The target was a TIGR02444 family protein from Gammaproteobacteria, possibly a single domain of it, and the binder was a 67-residue minibinder.

Target sequence: MNGESADEFWEFSLALYSQPGVAEYCLRLQDDAGANVNLLLFCCWTGRRGVLLDAKALGAAATVIEDWQVRMLRPLRARRRTAGIAPAEKQRLLAEELTAERHEQALLVQWLDDCGPVPLIAVGDGAACARANLDRYCAALGVALERDNPLLIHGPFDVLSFPTDSTRR

Starting binder: MKEILSEKLREMLRFFLSPEEVEIILEQAEERKKAGVSPEDIRENVRGYIFVAARDSPEEIERRREQ

This is the structural model for those sequences.
């Protein structure tokens, strides 16, 4: 697996998720429609790189991370939410959840690398690709992506926290 | 630590995490600084905690902020 791509996805995710309204919107999709936040961010990240994910690809990506979600992330999150948990144990669980979250992203990047490229279009409009990916994911979940959603209203400028200084082309 | 973690980043910590959790994370960050961890790695780790904490429901986030 290419560690630089997984690092780039992680840094992209942190930058985008910190933007106004993004976390709130992602959580709404998660709670209302069962969206996976890493898959939402993956749709954005791959789209901005000119990669289109059709419904079959999105289903495969979701399957790749499903076991990790069930066995690791969901139990960790539940334990951290336990009422009366000691501060040291809560900090330990946060650190474990951080590691597990990053690993889930690495699984997605590895799936993308291993399965070969999903058909790529000309990289002229990363925002349009990201919208197309998000639209397909939301459609698979049975919901409509809001027109002025926070995942897409922040321009490429807001996500220029990518680690390479030549990514602006 | 102010030279590493901007006020905006600290505000985000306080928004998504309880005062107790923020204190633990900031103390850990100070220990990592003393151990020679780079400023950028410290910032990335703090942003990661925010990302993880922001996976809780809006009601849980609000409850933590009121603690």
């Amino acid at each position: 697996m290419n560690g630089e791509s997984a690092d780039e996805f992680w840094e992209f995710s942190l930058a985008l998720y910190s933007q106004p309204g993004v976390a709130e919107y992602c959580l709404r999709l998660q709670d209302d429609a069962g969206a996976n936040v890493n898959l939402l961010l993956f749709c954005c990240w791959t789209g901005r790189r000119g990669v289109l994910l059709d419904a079959k690809a999105l289903g495969a990506a979701a399957t790749v991370i499903e076991d990790w979600q069930v066995r690791m992330l969901r139990p960790l999150r539940a334990r951290r939410r336990t009422a009366g948990i000691a501060p040291a144990e809560k900090q330990r669980l946060l650190a474990e959840e951080l590691t597990a979250e990053r690993h889930e992203q690495a699984l997605l990047v590895q799936w993308l690398d291993d399965c070969g490229p999903v058909p790529l279009i000309a990289v002229g409009d990363g925002a349009a690709c990201a919208r197309a990916n998000l639209d397909r994911y939301c459609a698979a979940l049975g919901v409509a992506l809001e027109r002025d959603n926070p995942l897409l209203i922040h321009g490429p400028f807001d996500v220029l926290s990518f680690p390479t200084d030549s990514t602006r082309r | 630590m102010k030279e590493i973690l901007s006020e905006k980043l600290r505000e985000m910590l306080r928004f998504f995490l309880s005062p107790e959790e923020v204190e633990i994370i900031l103390e850990q960050a100070e220990e990592r600084k003393k151990a020679g961890v780079s400023p950028e790695d410290i910032r990335e780790n703090v942003r990661g905690y925010i990302f993880v904490a922001a996976r809780d429901s809006p009601e849980e986030i609000e409850r933590r902020r009121e603690q």

The site on the target was mostly helical. Trp10, Leu14, Tyr17, Leu27, Leu41, Leu94 and Leu98 gave it a greasy character, broken up by basic residues (Arg77, Arg80, Arg81, Lys90) and acidic ones (Glu11, Glu97, Glu101). The starting binder met it with three helices, a loop and the beginning of a fourth helix. Nothing here was measured: the structures were modelled, and every outcome is a computer's prediction, read from how a model judged the interface.

The first mutant was I24N. Ile24, on the binder's second helix, lay against the target's Pro87 and Gln91, and the substitution swapped its greasy side chain for a polar one. Predicted affinity class for I24N: unaltered, so the starting binder remained the incumbent. Asn24 kept Gln91 and gave up Pro87. Ile24 probably contributed little in this setting.

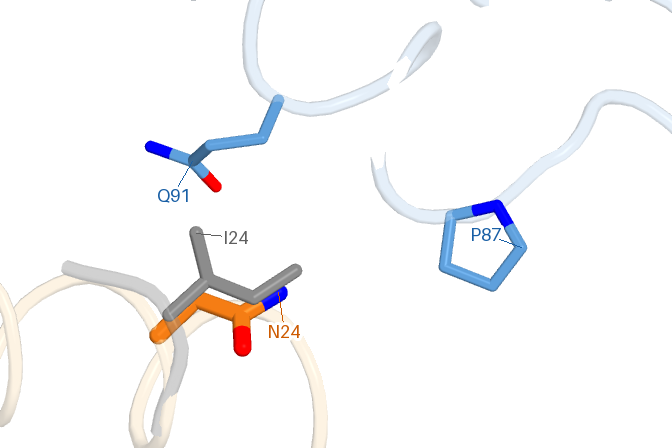
I24N in close-up, with the old side chain in gray, the new one in orange and the target's Pro87 and Gln91 in blue. Throughout, dashed lines are the polar contacts of just the one model drawn; the discussion ignores those that don't recur across predictions.

Next came V52D. Val52, on the binder's third helix, packed against the target's Glu97 and Leu98, and the substitution put a negative charge there. The model's verdict was that V52D may render the binder far more potent at binding the target than the incumbent, and it became the new incumbent. Asp52 formed a salt bridge with the target's Arg77, and its backbone hydrogen-bonded to the same residue. Elsewhere, binder Glu20 and Glu21 gained salt bridges to Lys90 and Arg80. The opposite charge facing Arg77 may have helped, though Asp52 also sat near two target acids, Glu97 and Glu101.

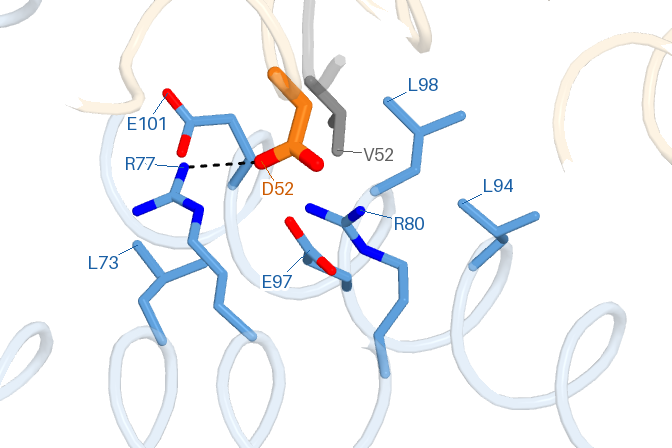
V52D in close-up, with the target's Arg77, Glu97, Leu98 and Glu101 among the residues drawn.

The F51E mutant changed a neighbor on the same helix. Phe51 reached into the target's greasy patch, touching Trp10, Leu14, Tyr17 and Leu41 as well as Glu101. Grafting F51E onto the incumbent was predicted to loosen its grip on the target drastically, and the substitution was dropped. The model could not place the mutant dependably, so there were no new contacts to read. A charged side chain in place of an aromatic one was probably a poor match for that greasy surface.

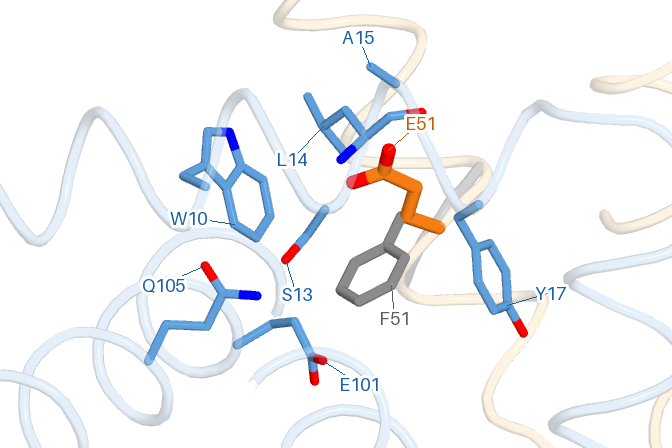
F51E laid onto the earlier design's pose, with the target's Trp10, Leu14, Tyr17 and Glu101 among the residues drawn.

Looked at D52A today, back at the position changed earlier. Asp52 held its salt bridge and backbone hydrogen bond to the target's Arg77, with Glu97 and Glu101 close by. Alanine would remove the charge and most of the side chain. Predicted call: enhances binding, by a plain margin, so D52A was kept and Ala52 joined the incumbent. The salt bridge went, but the backbone hydrogen bond to Arg77 stayed, and Ala52 packed on Leu98 and Glu101. A small neutral residue presumably suited this spot because it escaped the repulsion from the target's acids.

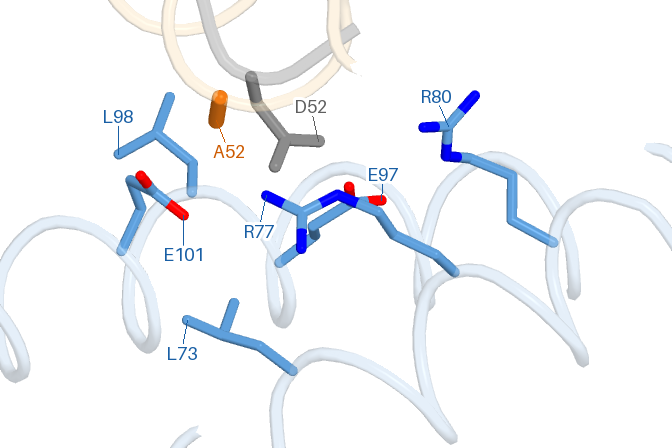
D52A in close-up, with the target's Arg77, Glu97, Leu98 and Glu101 among the residues drawn.

I24N was then tried on the new incumbent, where Ile24 had a broader footing than in the starting binder, touching the target's Lys90, Gln91 and Leu94. Entry — I24N, binder against the target: a steep predicted regression from the incumbent, which stood. Asn24 kept only Gln91, and Glu20 lost its salt bridge to Lys90. The same substitution had cost nothing in the starting binder, so the greasy side chain probably came to matter once it lay against Leu94 and Lys90.

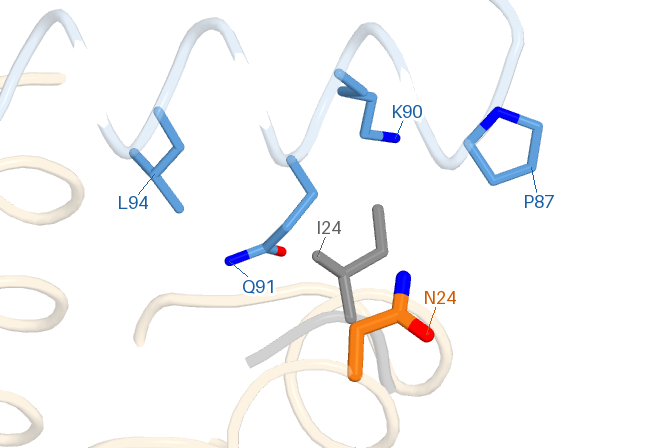
I24N on the later design in close-up, with the target's Pro87, Lys90, Gln91 and Leu94 drawn.

In the Y49W mutant, one aromatic replaced another on the third helix. Tyr49 packed on the target's Leu94 and Leu98. Once Y49W is made, the binder is expected to grip the target more loosely than the incumbent does, so Tyr49 was retained. Trp49 held both leucines and added Ala95, so the contacts offered no clear reason for the decline. The larger ring may simply have fitted less well.

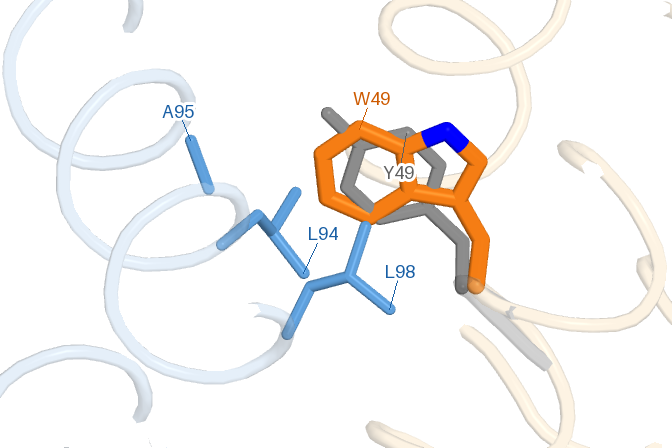
Y49W in close-up, with the target's Leu94, Ala95 and Leu98 drawn.

P58H fell at the binder's fourth helix, where Pro58 had no steady contact with the target. Predicted affinity class for P58H: compromised, and the incumbent was unchanged. His58 did gain a backbone hydrogen bond to the target's Asp31. Against that, Ala52 lost its backbone hydrogen bond to Arg77 and its packing on Leu98. The new bond probably did not repay those losses.

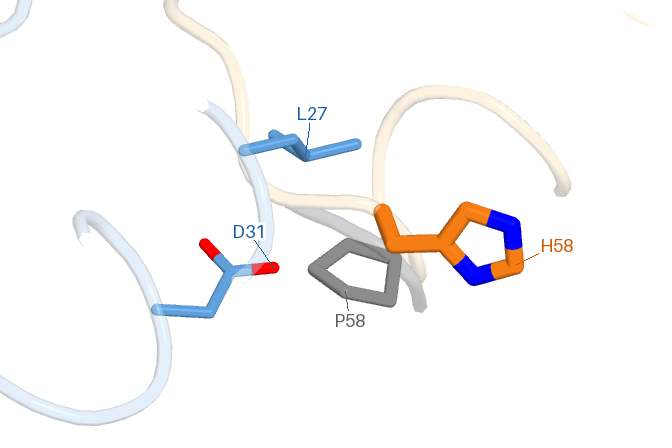
P58H in close-up, with the target's Leu27 and Asp31 drawn.

A54V put a larger greasy side chain on the loop after the third helix. Ala54 touched the target through a backbone hydrogen bond to Tyr17. By the model's estimate, A54V may render the binder less potent at binding the target than the incumbent, and it was set aside. Val54 packed on Tyr17, Leu27 and Val37, but the hydrogen bond to Tyr17 vanished, as did the neighboring backbone bonds from Ala53 to Arg80 and from Arg55 to Gln30. The added bulk probably disturbed the loop's backbone bonding.

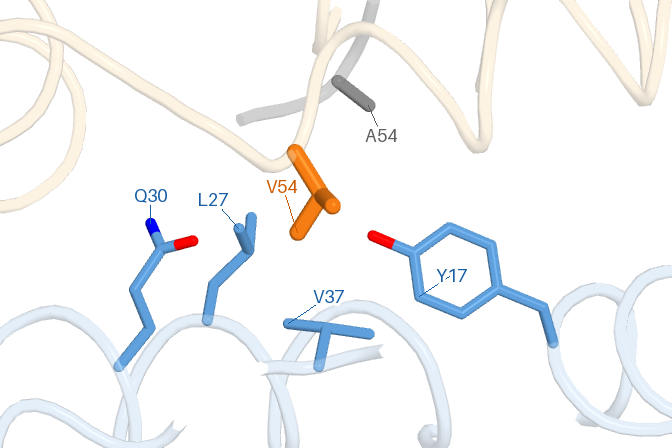
A54V in close-up, with the target's Tyr17, Leu27, Gln30 and Val37 drawn.

The A54F mutant tested a still larger, aromatic side chain in place of the same alanine, with the same backbone bond to the target's Tyr17 at stake. Grafting A54F onto the incumbent was predicted to loosen its grip on the target, so Ala54 stayed. Phe54 packed on Tyr17, Ala23 and Leu27, while the three backbone hydrogen bonds missing from A54V were missing here too. Size again seemed the likely problem.

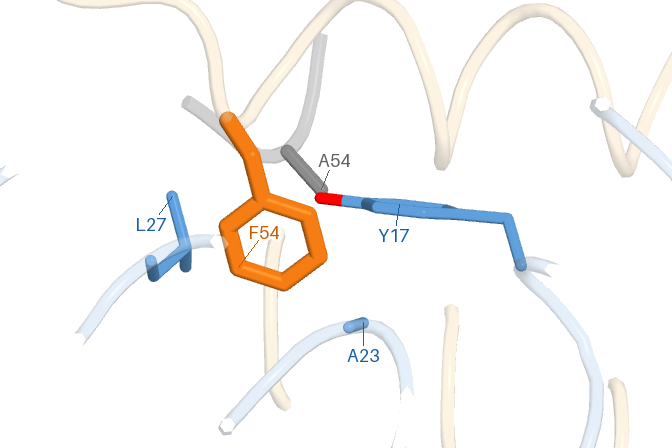
A54F in close-up, with the target's Tyr17, Ala23 and Leu27 drawn.

Looked at R64I today. Arg64, on the fourth helix, sat near the target's Arg81, like charge facing like, and isoleucine would take that charge away. Predicted call: reduces binding, so the incumbent kept its arginine. Ile64 packed on Arg81. With the repulsion gone and a contact gained, the listed contacts did not explain the result.

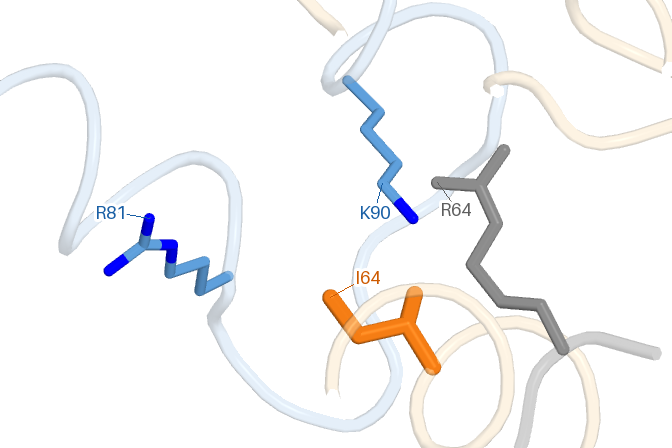
R64I in close-up, with the old binder laid onto the new pose and the target's Arg81 and Lys90 drawn.

E21P replaced a charged residue on the second helix with proline. Glu21 made a salt bridge to the target's Arg80 and packed on Lys90 and Leu94. Entry — E21P, binder against the target: a severe predicted regression from the incumbent, and not adopted. Pro21 touched only Lys90, and the nearby salt bridge from Glu20 to Lys90 was lost as well. Losing negative charge beside a basic patch was the likely cost.

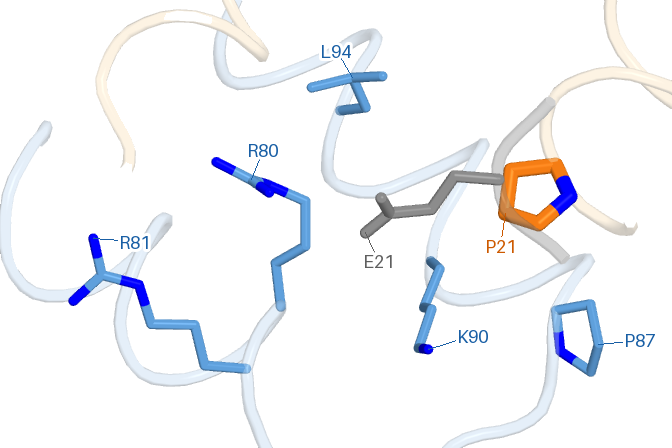
E21P in close-up, with the target's Arg80, Lys90 and Leu94 among the residues drawn.

The I50V mutant trimmed a greasy side chain on the third helix. Ile50 did no more than graze the target's Tyr17. Once I50V is made, the binder is expected to grip the target about as tightly as the incumbent does, and the incumbent was left as it was. Val50 had no steady contact with the target. Little was at stake here, which probably accounts for the result.

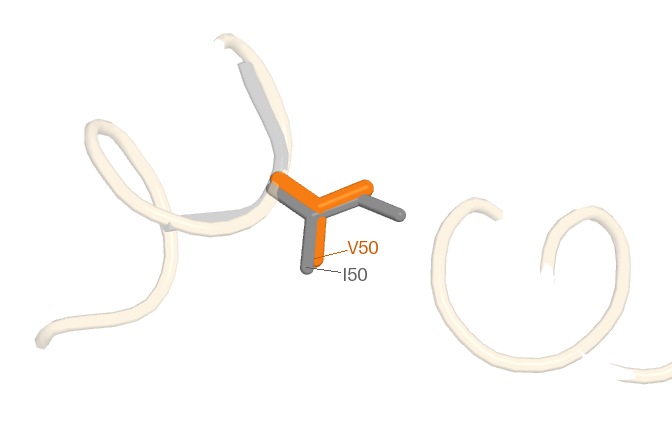
I50V in close-up, with no target residue near enough to be drawn.

E20R reversed a charge on the second helix, where Glu20 held a salt bridge to the target's Lys90. Predicted affinity class for E20R: badly compromised, so Glu20 remained. The model gave no reliable placement for the mutant. Arginine would bring positive charge towards a lysine, and repulsion was the probable cause.

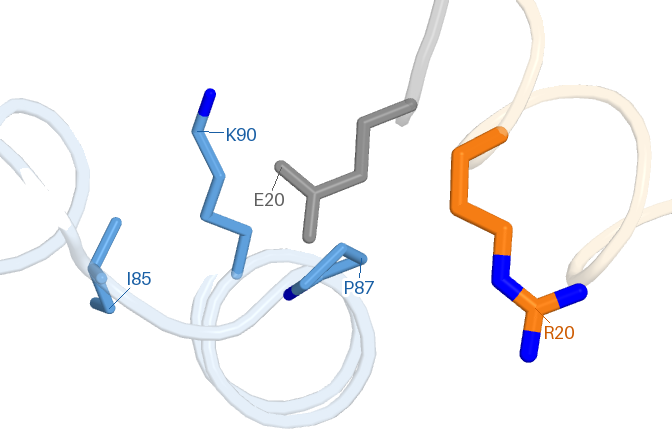
E20R in close-up, with the target's Ile85, Pro87 and Lys90 drawn.

E21R made the same reversal one residue along. Glu21 had its salt bridge to the target's Arg80 and its packing on Lys90 and Leu94. The prediction was that E21R may render the binder much less potent at binding the target than the incumbent, which stood. Here too the modelled placement was too uncertain to read. As with E21P, the negative charge was gone, and this time a positive one faced the basic patch.

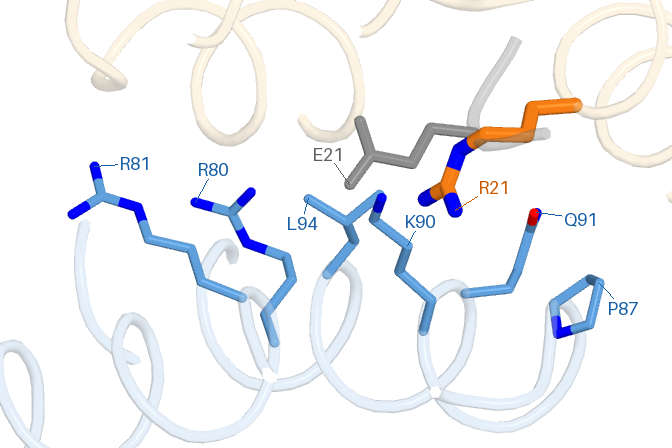
E21R in close-up, with the target's Arg80, Lys90, Gln91 and Leu94 among the residues drawn.

In the E44L mutant, a greasy residue replaced an acid on the third helix. Glu44 sat close to the target's Glu11, an apparently unfavorable pairing. Grafting E44L onto the incumbent was predicted to loosen its grip on the target severely, and Glu44 was retained. Leu44 made only glancing contact with Glu11 and Leu14. Removing a like-charge pair might have been expected to help, so the contacts left this result unexplained.

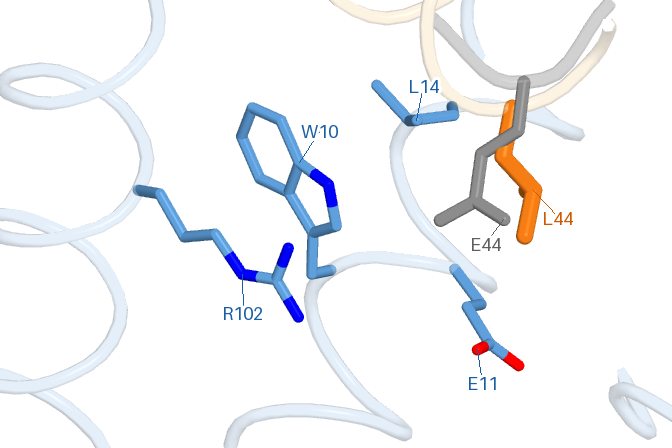
E44L in close-up, with the target's Trp10, Glu11, Leu14 and Arg102 drawn.

Looked at Q28R today. Gln28, on the second helix, packed on the target's Gln91, and arginine would be longer and positively charged. Predicted call: does nothing to binding, so the incumbent kept glutamine. Arg28 had no steady contact with the target. The packing on Gln91 was probably worth little.

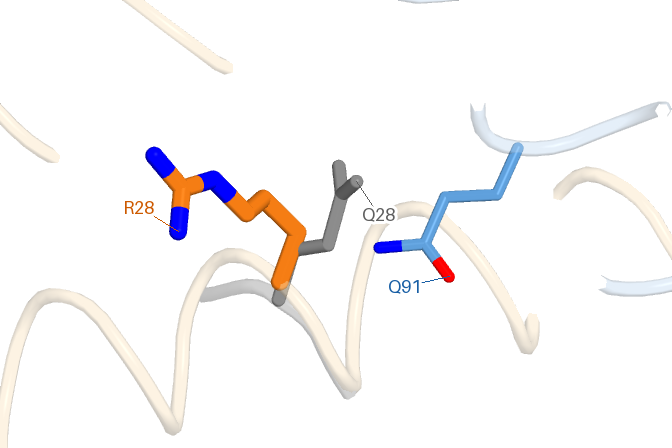
Q28R in close-up, with the target's Gln91 drawn.

F16Y added a single hydroxyl on the first helix. Phe16 packed on the target's Ala23, Glu24 and Leu27. Entry — F16Y, binder against the target: a large predicted regression from the incumbent, and the phenylalanine stayed. Tyr16 only skimmed those three residues, and on the second helix Glu20 lost its salt bridge to Lys90 while Ile24 lost its packing there. The extra polar group probably sat poorly against Ala23 and Leu27.

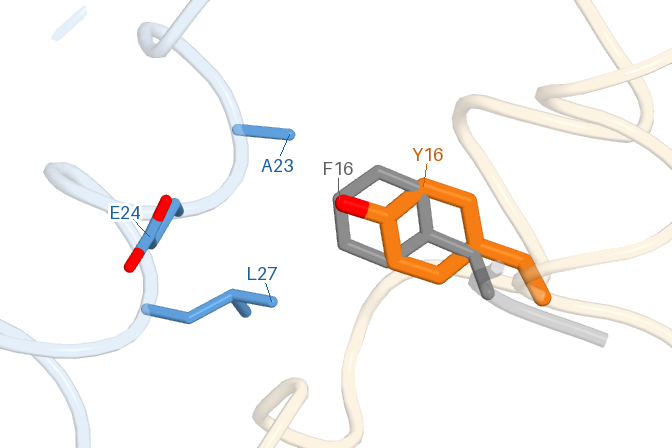
F16Y in close-up, with the target's Ala23, Glu24 and Leu27 drawn.

The G48W mutant put the largest side chain in place of the smallest, on the third helix. Gly48 lightly brushed the target's Trp10, Leu14 and Leu98. Once G48W is made, the binder is expected to grip the target far more loosely than the incumbent does, so Gly48 was kept. Trp48 packed on all three residues and on Arg102, yet Phe51 lost its contact with Glu101 and Gln28 its contact with Gln91. There was probably too little room for such bulk.

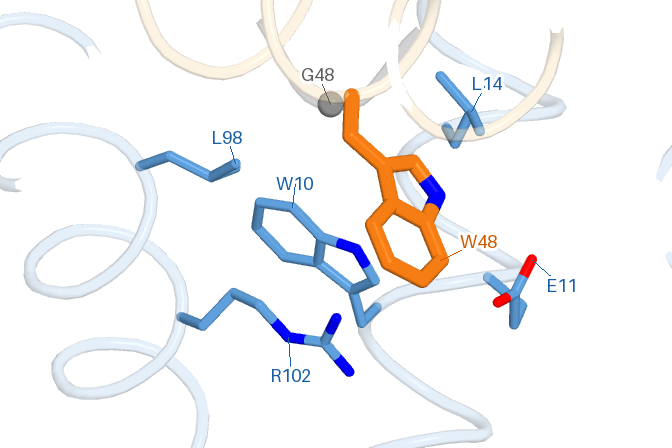
G48W in close-up, with the target's Trp10, Leu14, Leu98 and Arg102 among the residues drawn.

R47Y exchanged a charged side chain for an aromatic one, also on the third helix. Arg47 packed on the target's Leu14. Predicted affinity class for R47Y: unaltered, so the incumbent was not replaced. Tyr47 kept Leu14 and added Ser18 and Phe162. The wider contact brought no predicted gain, and the contacts did not show why.

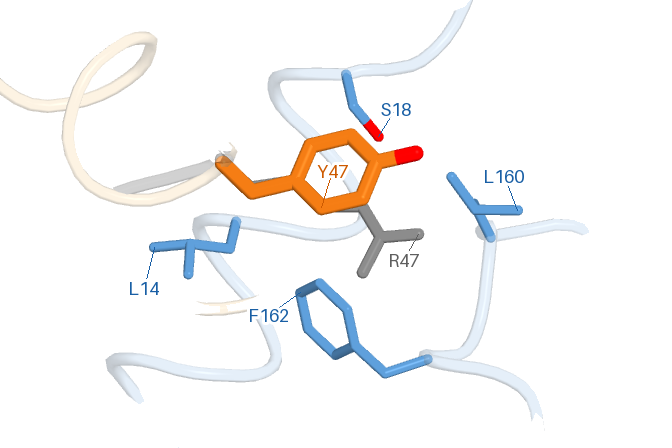
R47Y in close-up, with the target's Leu14, Ser18 and Phe162 among the residues drawn.

The overall best was therefore the D52A mutant. It differed from the starting binder at one position, alanine for valine at 52, and was predicted to bind far better than that start.

Final binder: MKEILSEKLREMLRFFLSPEEVEIILEQAEERKKAGVSPEDIRENVRGYIFAAARDSPEEIERRREQ

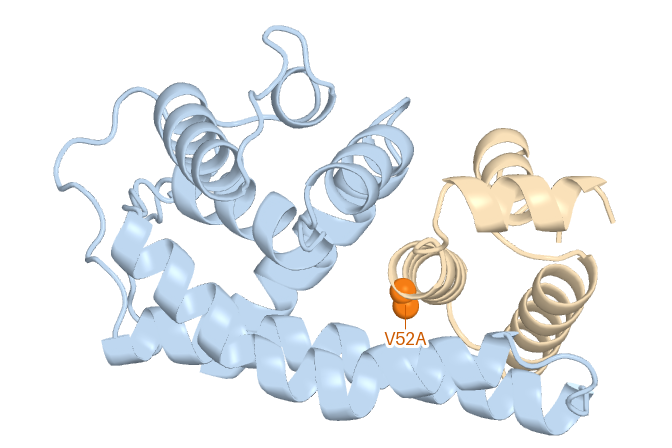
The whole final complex, with the target in pale blue, the binder in pale orange and the side chain that differs from the start as orange spheres.

Taken together, the predictions favored a binder that set greasy side chains against the target's greasy patches and acids against its basic ones. Phe51 belonged among Trp10, Leu14, Tyr17 and Leu41, where glutamate failed badly. Phe16 belonged against Ala23 and Leu27, where even tyrosine's hydroxyl was costly. Ile24 mattered once it reached Lys90 and Leu94, though not in the starting binder. Glu20 and Glu21 faced Lys90 and Arg80, and arginine at either position was strongly disfavored, as was proline at 21.

Position 52 wanted to be small and neutral: alanine ranked above aspartate, and aspartate above valine. Its backbone bond to Arg77 needed no particular side chain. Bulk was best avoided at Ala54, where valine and phenylalanine both cost backbone bonds, and at Gly48. Tyr49 was preferred to tryptophan. More contact did not by itself mean a better predicted binder, as A54V, A54F and G48W all showed.

Glu44, Pro58 and Arg64 were also best left alone, although for Glu44 and Arg64 the contacts gave no reason. Positions 28, 47 and 50 each tolerated the one substitution tried, which makes them the likelier places to change a residue for other purposes. Whether any of these binders holds the real protein remains unknown.